The starting design is a nanobody directed at a RelE/ParE family toxin from a type II toxin-antitoxin system of Paenibacillaceae. Each chain is numbered sequentially, without an antibody numbering scheme.

Target: MSSESYIQPFIEQMIRNYRVDIRFKQGVLTEDLADYPKGDLKLILKAILKRFKTNSNPHDTVPGWVLHGDLKGAYKIRLLDEGIRIVYRIAEERADVTIVEIYAVGPRKNEMAYQIAKNRKDW

Starting nanobody: QVQLQESGGGLVQAGGSLRLTCALSERNLDGWTLGWFRQPPGKEREFVASLDLDDGSTHYTDSVKGRFTISRDNAENTLYLQMNSLKTEDTAVYYCAAAFLVLFNTPSEYAYWGQGTQVTVSS

Predicted starting complex, target first:
Amino acid sequence: MSSESYIQPFIEQMIRNYRVDIRFKQGVLTEDLADYPKGDLKLILKAILKRFKTNSNPHDTVPGWVLHGDLKGAYKIRLLDEGIRIVYRIAEERADVTIVEIYAVGPRKNEMAYQIAKNRKDW
Amino acid sequence: QVQLQESGGGLVQAGGSLRLTCALSERNLDGWTLGWFRQPPGKEREFVASLDLDDGSTHYTDSVKGRFTISRDNAENTLYLQMNSLKTEDTAVYYCAAAFLVLFNTPSEYAYWGQGTQVTVSS
């Protein structure tokens, strides 16, 4: 089963249900997610969904989601039990949809997720 | 891409039984959720039953618990809905559906749908 069979429906579900357009930076699908088992992939996508499911702007109201330093302007989602971090930013807030860019998914160990995101930083 | 094809609908008297069948085009659906929905006359599509292929867990809407059973035949790549003790309020078009990520079993979470099969329960 290719990633297109579940990633594209996930993107459409997020737009349809929560008015959030999830976009994956180059390398996230083909490198970051490539070797995760299907159970971890579901947990990663669920974590993204839960962050935005209320159709609110949650990044302004929850301390501890914000990244600093070289990644200032980005946010993190933590999967503590799995040791996974997801790095994203709010690229644009339109009246009808919020555009969210996923910059990296990776292990917490050795700050790997953040190093991946730094290499992809374009803001 | 997942294609689904329902069969087994028809006319049945109240108290009777029917078994709906859903043929699946994709064999590698490990970790997916498969579901049955129905659309009663003049109403919106509503959840009936689901089967999580990760752990085999099942969920049913309250009105069908104890009467309907969802099951899967891996050898035939087929999803079933066994419907017993049918009532006139079970009259609907029944749909099978597939999704990678499901939290609430709403129709909007399911990416792939069959064309539907009519079930009519007469008194």

The nanobody sits on a largely helical, lysine-rich surface. In CDR3, Phe100, Leu101 and Leu103 cover target Tyr6, Phe10, Leu45, Leu49 and neighbouring lysines, while Ser108 hydrogen-bonds to target Arg16 and Asn17. CDR1 meets the target's N-terminus, Lys38 and Lys42, and Asp54 of CDR2 forms a salt bridge with that same Lys42.

All structures and binding outcomes here are computed predictions, and none comes from an experiment. Each variant is compared with its parent, the best design up to that point.

## Variant 1

Together, D52Y, F100L, L103G and Y112Q are predicted to impair binding. No reliable pose emerges. In the parent, Phe100 rests on target Tyr6, Lys42 and Leu45, Leu103 on Lys46 and Leu49, and Tyr112 on Pro9. Shrinking all three plausibly removes nonpolar contact, though their effects cannot be separated.

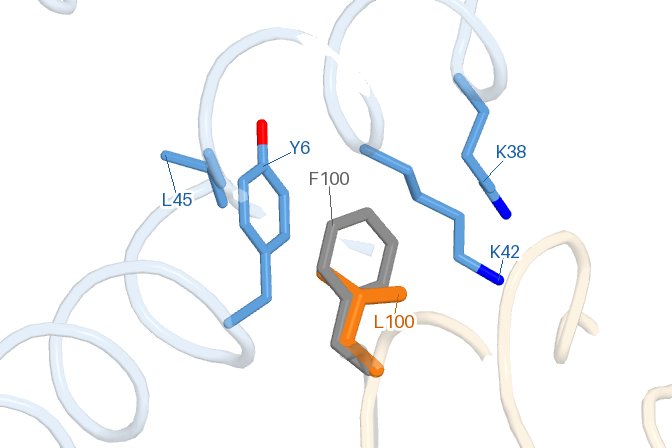
F100L, overlaid on the parent's pose near target Tyr6, Lys42 and Leu45, with the old side chain gray, the new one orange and target residues blue. These views use one predicted model apiece and draw its polar contacts as dashes; only those that persist from model to model count as bonds in the text.

## Variant 2

G31S, L103A, F104W and S108T are likewise predicted to impair binding. The nanobody cannot be placed with confidence. Alanine may be too short to replace Leu103 against target Lys46 and Leu49, but the hydrogen-bonding Gly31 and Ser108 also change.

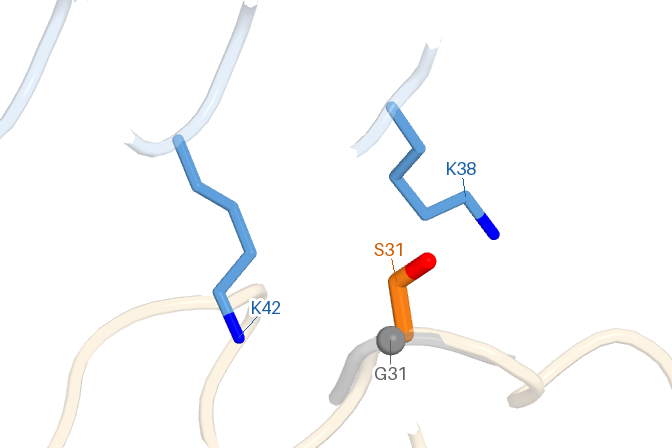
G31S, overlaid on the parent's pose beside target Lys38 and Lys42.

## Variant 3

G31F is predicted to improve binding greatly. Gly31 offered only a backbone hydrogen bond to target Lys42, whereas Phe31 packs against Met1, Tyr6, Lys38, Lys42 and Leu45. Lysine is nonpolar along most of its length, so these residues probably form a good seat for a ring. The pose shifts: binder Glu26 and Trp32 leave the target's N-terminus, and Asp30 gains a salt bridge to target Lys38. This variant becomes the parent.

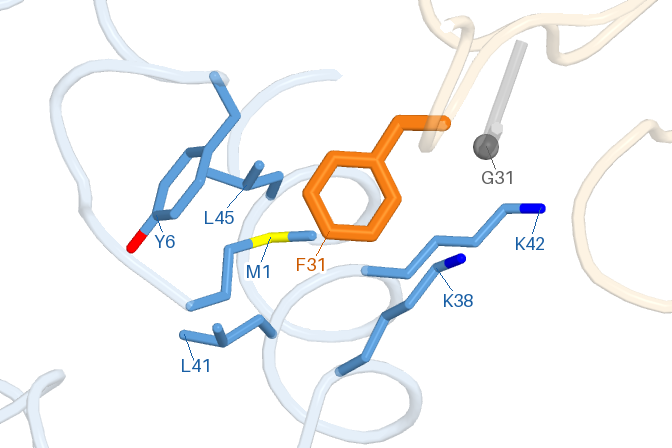
G31F among target Met1, Tyr6, Lys38, Leu41, Lys42 and Leu45, with the old binder overlaid on the new pose.

## Variant 4

Combining F31M, L103R, F104I and E109R is predicted to impair binding severely. The pose is uncertain. The ring at binder position 31 is gone, and the new arginines replace residues touching target lysines and Arg16, so both poorer packing and charge repulsion are plausible.

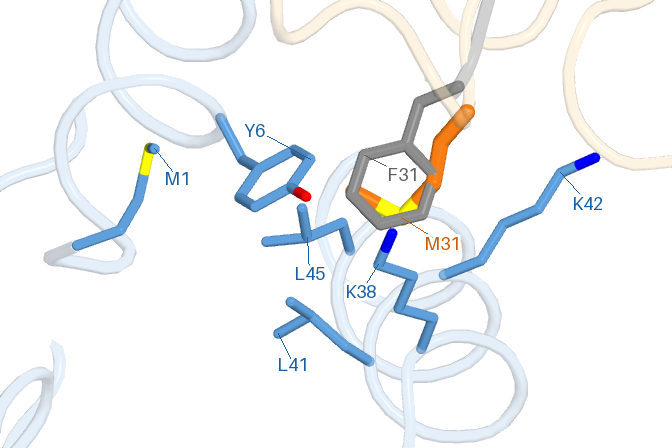
F31M beside target Met1, Tyr6, Lys42 and Leu45.

## Variant 5

S108P leaves predicted binding essentially unchanged. A backbone hydrogen bond to target Arg16 gives way to one with Asn17, and binder Phe31 picks up target Leu41. The serine hydroxyl appears dispensable, but the parent is retained.

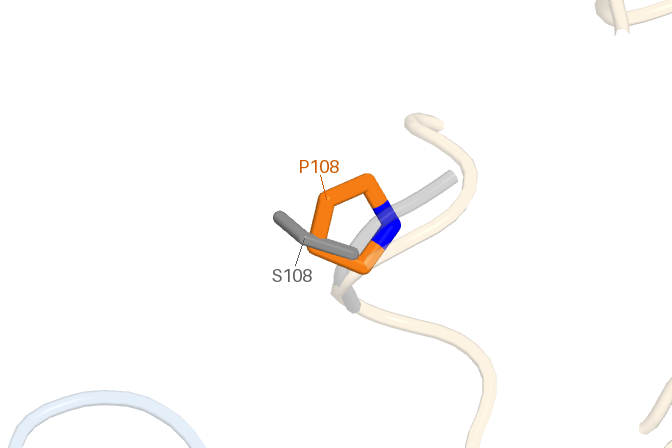
S108P, with no target residue near enough to be drawn.

## Variant 6

With L101F, the prediction is sharply impaired binding. Leu101 lies among target Phe10, Lys42, Leu45 and Lys46, with its backbone bonded to Gln13. Phenylalanine yields no dependable pose despite being hydrophobic, suggesting that the site selects for shape.

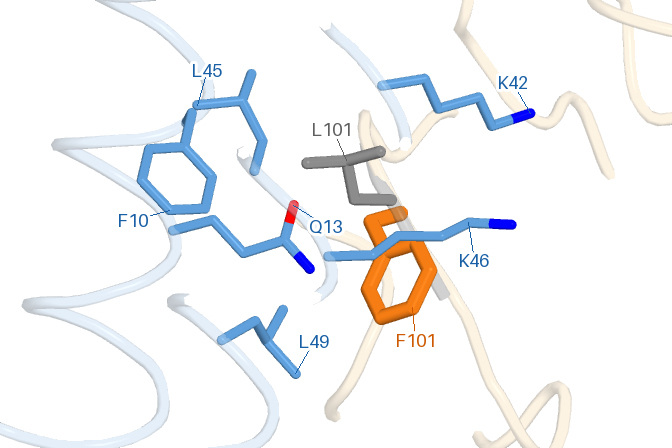
L101F among target Phe10, Gln13, Lys42, Leu45 and Lys46.

## Variant 7

D52N, D54L, F100D and F104Y are jointly predicted to impair binding heavily. No convincing pose is found. The substitutions remove the CDR2 carboxylates that pair with target Lys38 and Lys42, and put a charge where Phe100 covered target Tyr6, Pro9 and Phe10. Either change could be costly.

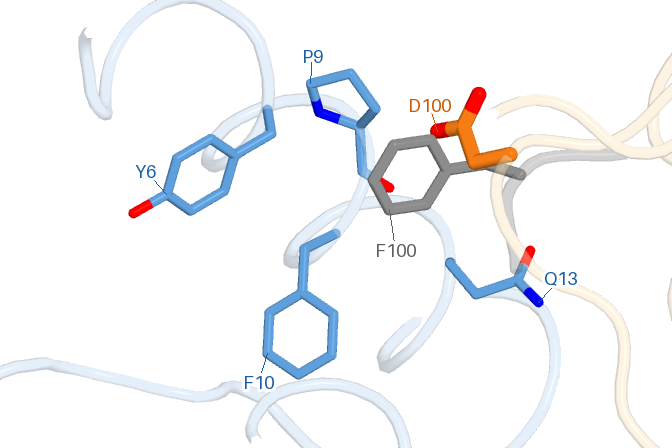
F100D, overlaid on the parent's pose near target Tyr6, Pro9, Phe10 and Gln13.

## Variant 8

L101Q is predicted to impair binding markedly. Of leucine's contacts, glutamine keeps only target Lys46. The pose shifts, pulling binder Asp30 and Phe31 off target Met1, and new contacts with Tyr6 and Pro9 do not compensate. A polar amide probably suits the nonpolar site poorly.

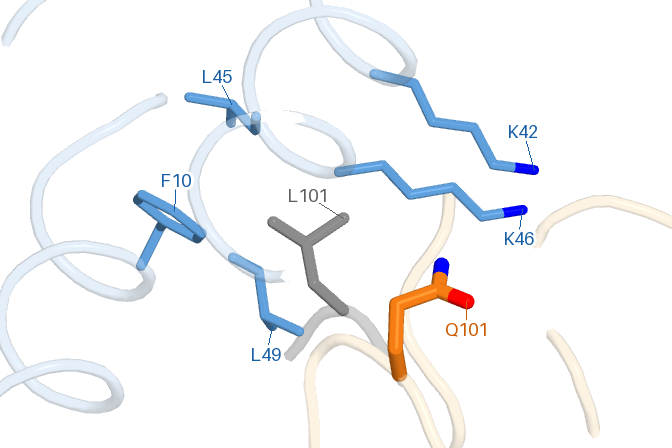
L101Q near target Phe10, Lys42, Leu45 and Lys46.

## Variant 9

Predicted binding is impaired by E109T. Glu109 made a backbone hydrogen bond to target Arg16, whereas threonine merely grazes Asn17. This short, β-branched residue may give up the bond without supplying useful contact in return.

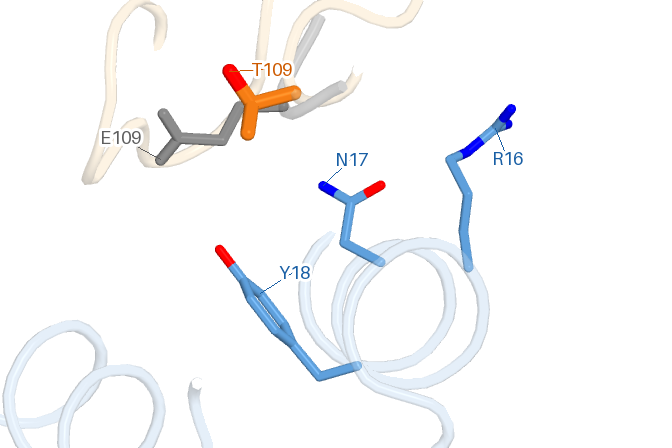
E109T beside target Arg16, Asn17 and Tyr18.

## Variant 10

L101G is predicted to impair binding substantially. No pose can be assigned reliably. Glycine leaves nothing to pack on target Phe10 and Leu45, and may loosen the loop. Larger, polar and smaller replacements for Leu101 have now all fared poorly.

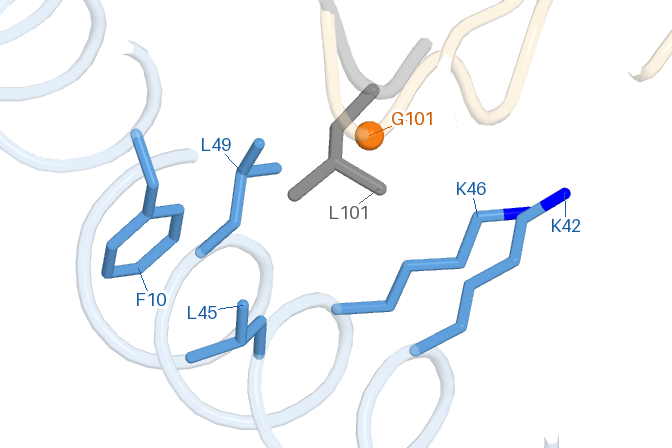
L101G facing target Phe10, Lys42, Leu45 and Lys46.

## Variant 11

The set D30R, D54T, L103Y and E109W is predicted to impair binding greatly. Placement is again uncertain. Both aspartates paired with target Lys38 are removed, one by charge reversal, while bulky rings enter CDR3. Lost charge complementarity is one possible explanation.

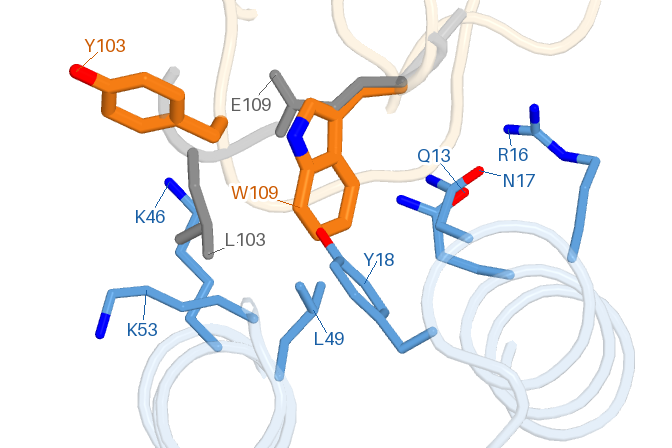
E109W and L103Y, overlaid on the parent's pose near target Arg16, Asn17, Leu49 and Lys53.

## Variant 12

On its own, F100L is predicted to impair binding severely. Phe100 packs on target Tyr6, Pro9 and Phe10, and leucine gives no trustworthy pose. This aromatic and proline surface seems to need the breadth of a flat ring.

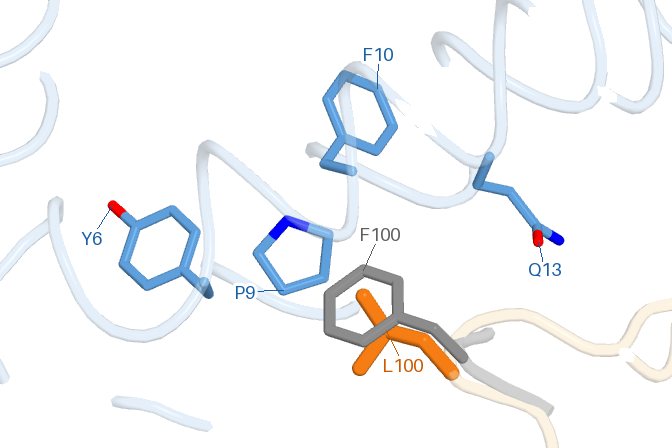
F100L, overlaid on the parent's pose near target Tyr6, Pro9, Phe10 and Gln13.

## Variant 13

For F31D, the calculation predicts greatly impaired binding. No well-defined pose results. Although target Lys38 and Lys42 could attract a carboxylate, aspartate cannot reproduce the ring's packing on Met1, Tyr6 and Leu45, which appears to matter more.

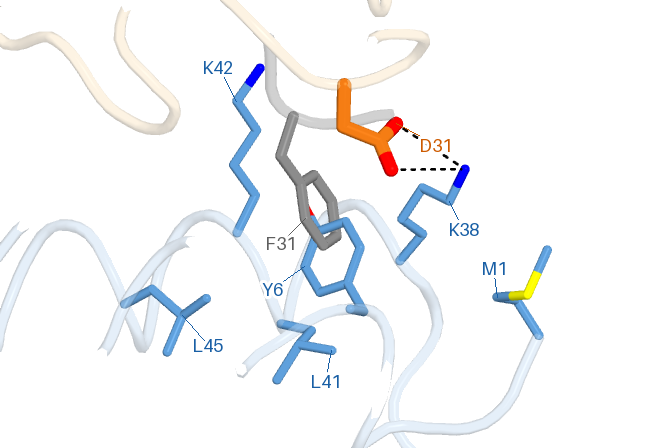
F31D among target Met1, Tyr6, Lys38, Lys42 and Leu45.

## Variant 14

D30T, W32Y, F104E and S108P together are predicted to improve binding. Glu104 keeps phenylalanine's contact with target Lys53 and adds a salt bridge. Thr30 stays on target Met1 but gives up the Lys38 salt bridge, and Tyr32 just brushes Pro9. The Pro108 backbone bonds to target Arg16 and Asn17, and Phe31 reaches Leu41. S108P alone was neutral, and the gain cannot be assigned to one substitution. All four are carried forward.

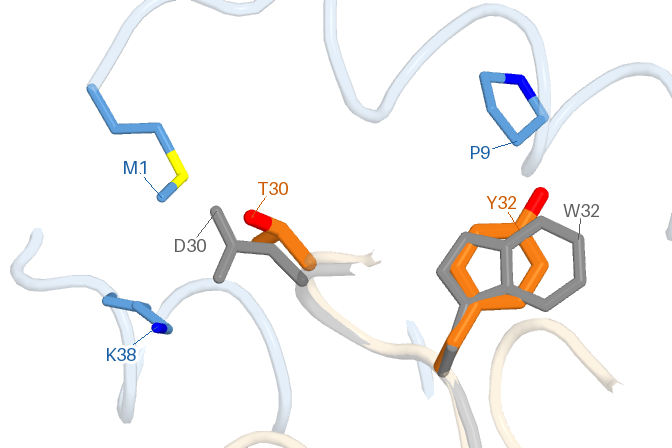
D30T and W32Y near target Met1, Pro9 and Lys38.

## Variant 15

E109L is predicted to improve binding. In this parent, Glu109 has only glancing contacts. Leucine packs on target Asn17 and makes a backbone hydrogen bond to it. Binder Tyr110 gains a backbone bond to target Arg16, while Val102 loses one to Lys46. Leucine's nonpolar reach may supply what threonine did not, although the parents differ. The substitution is kept.

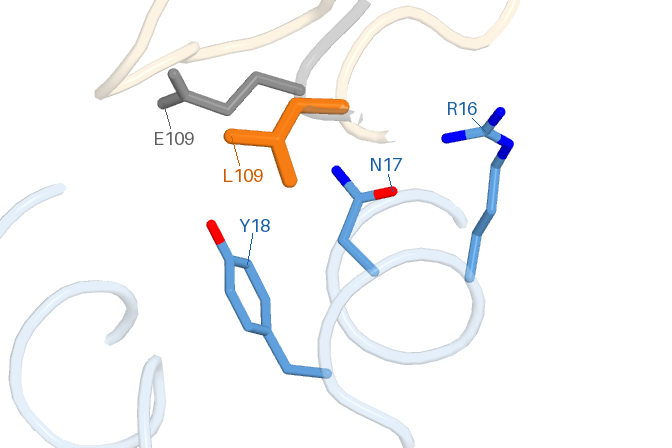
E109L beside target Arg16, Asn17 and Tyr18.

## Variant 16

A large impairment of binding is predicted for F31L. Leucine retains target Tyr6 and Lys42 but loses Met1, Lys38, Leu41 and Leu45, and binder Leu101 also loses contact with Lys42. The smaller side chain apparently cannot span the site.

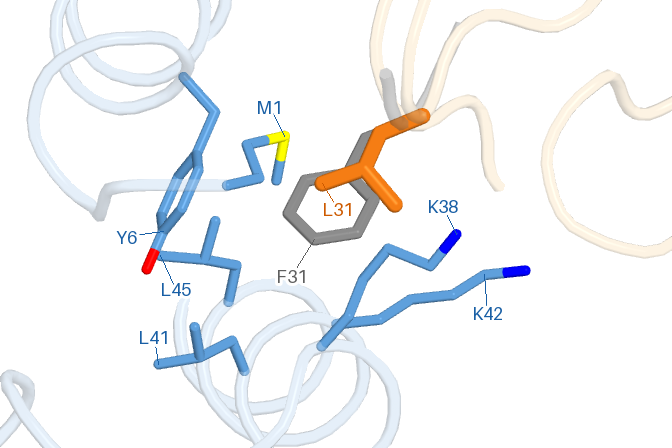
F31L among target Met1, Tyr6, Lys38, Leu41, Lys42 and Leu45.

## Variant 17

F100I, L103K, L109I and Y110F are predicted to impair binding strongly. The pose is unresolved. Loss of the Phe100 ring echoes F100L, and Lys103 brings positive charge to where leucine touched target Lys50 and Lys53, but neither effect is isolated.

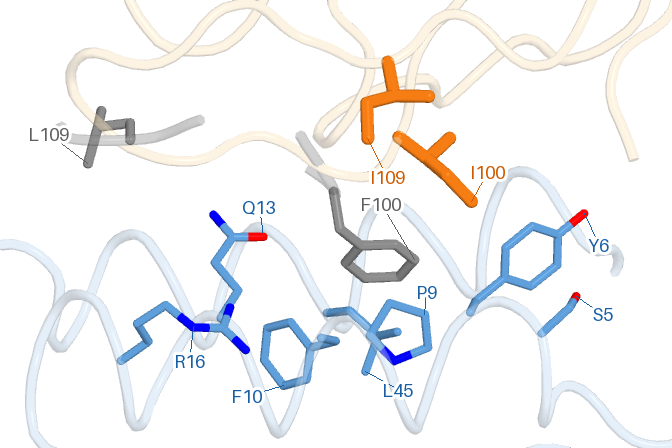
F100I and L109I near target Tyr6, Pro9, Phe10, Gln13 and Arg16.

## Variant 18

With F31G, T106S, P108D and L109E combined, binding is predicted to be greatly impaired. Gly31 scarcely reaches target Tyr6, and Ser106 and Asp108 make only marginal contacts. Glu109 keeps the backbone bond to target Asn17 and packs on Lys53, but binder positions 108 and 110 lose their bonds to Arg16. Given Variant 3, the missing ring probably contributes.

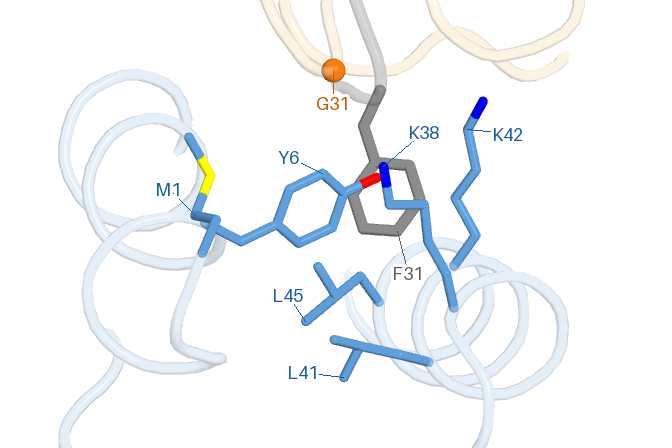
F31G facing target Met1, Tyr6, Lys42 and Leu45.

## Resulting design

The best design is Variant 15, which carries D30T, G31F, W32Y, F104E, S108P and E109L. It is predicted to bind far better than the start, with a confidently modelled interface.

Sequence: QVQLQESGGGLVQAGGSLRLTCALSERNLTFYTLGWFRQPPGKEREFVASLDLDDGSTHYTDSVKGRFTISRDNAENTLYLQMNSLKTEDTAVYYCAAAFLVLENTPPLYAYWGQGTQVTVSS

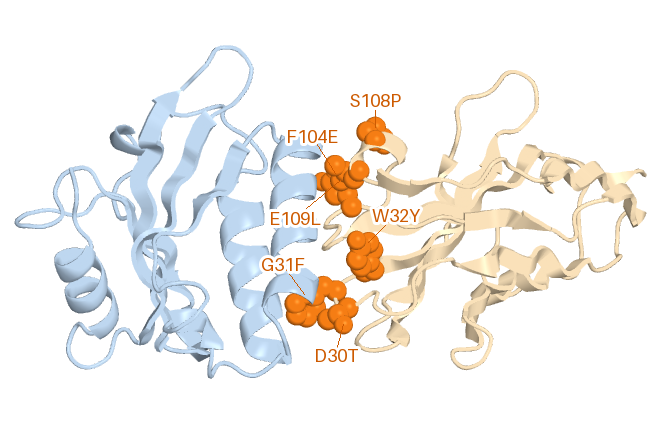
The final complex, with the target pale blue, the binder pale orange and side chains that differ from the start as orange spheres.

The predictions favor three hydrophobic anchors on the binder. Position 31 needs a large ring, phenylalanine, spanning target Met1, Tyr6, Leu41, Leu45 and the stems of Lys38 and Lys42. Position 100 needs phenylalanine over target Tyr6, Pro9 and Phe10, and position 101 needs leucine between target Phe10 and Leu45. Leucine at 109 adds packing on target Asn17, while backbone hydrogen bonds from binder positions 100, 101 and 108 to 110 engage target Gln13, Arg16 and Asn17.

Around this core, Asp52 and Asp54 complement target Lys42, Asp54 also pairs with Lys38, and Leu103 covers Leu49, Lys50 and Lys53. These three binder residues seem worth keeping, though they were changed only in combinations. The Glu104 salt bridge is less certain, as it is not among the final model's contacts.

The predictions argue against shrinking any anchor, making one polar or charged, or enlarging Leu101. More tentatively, they disfavor adding arginine or lysine opposite this already basic surface.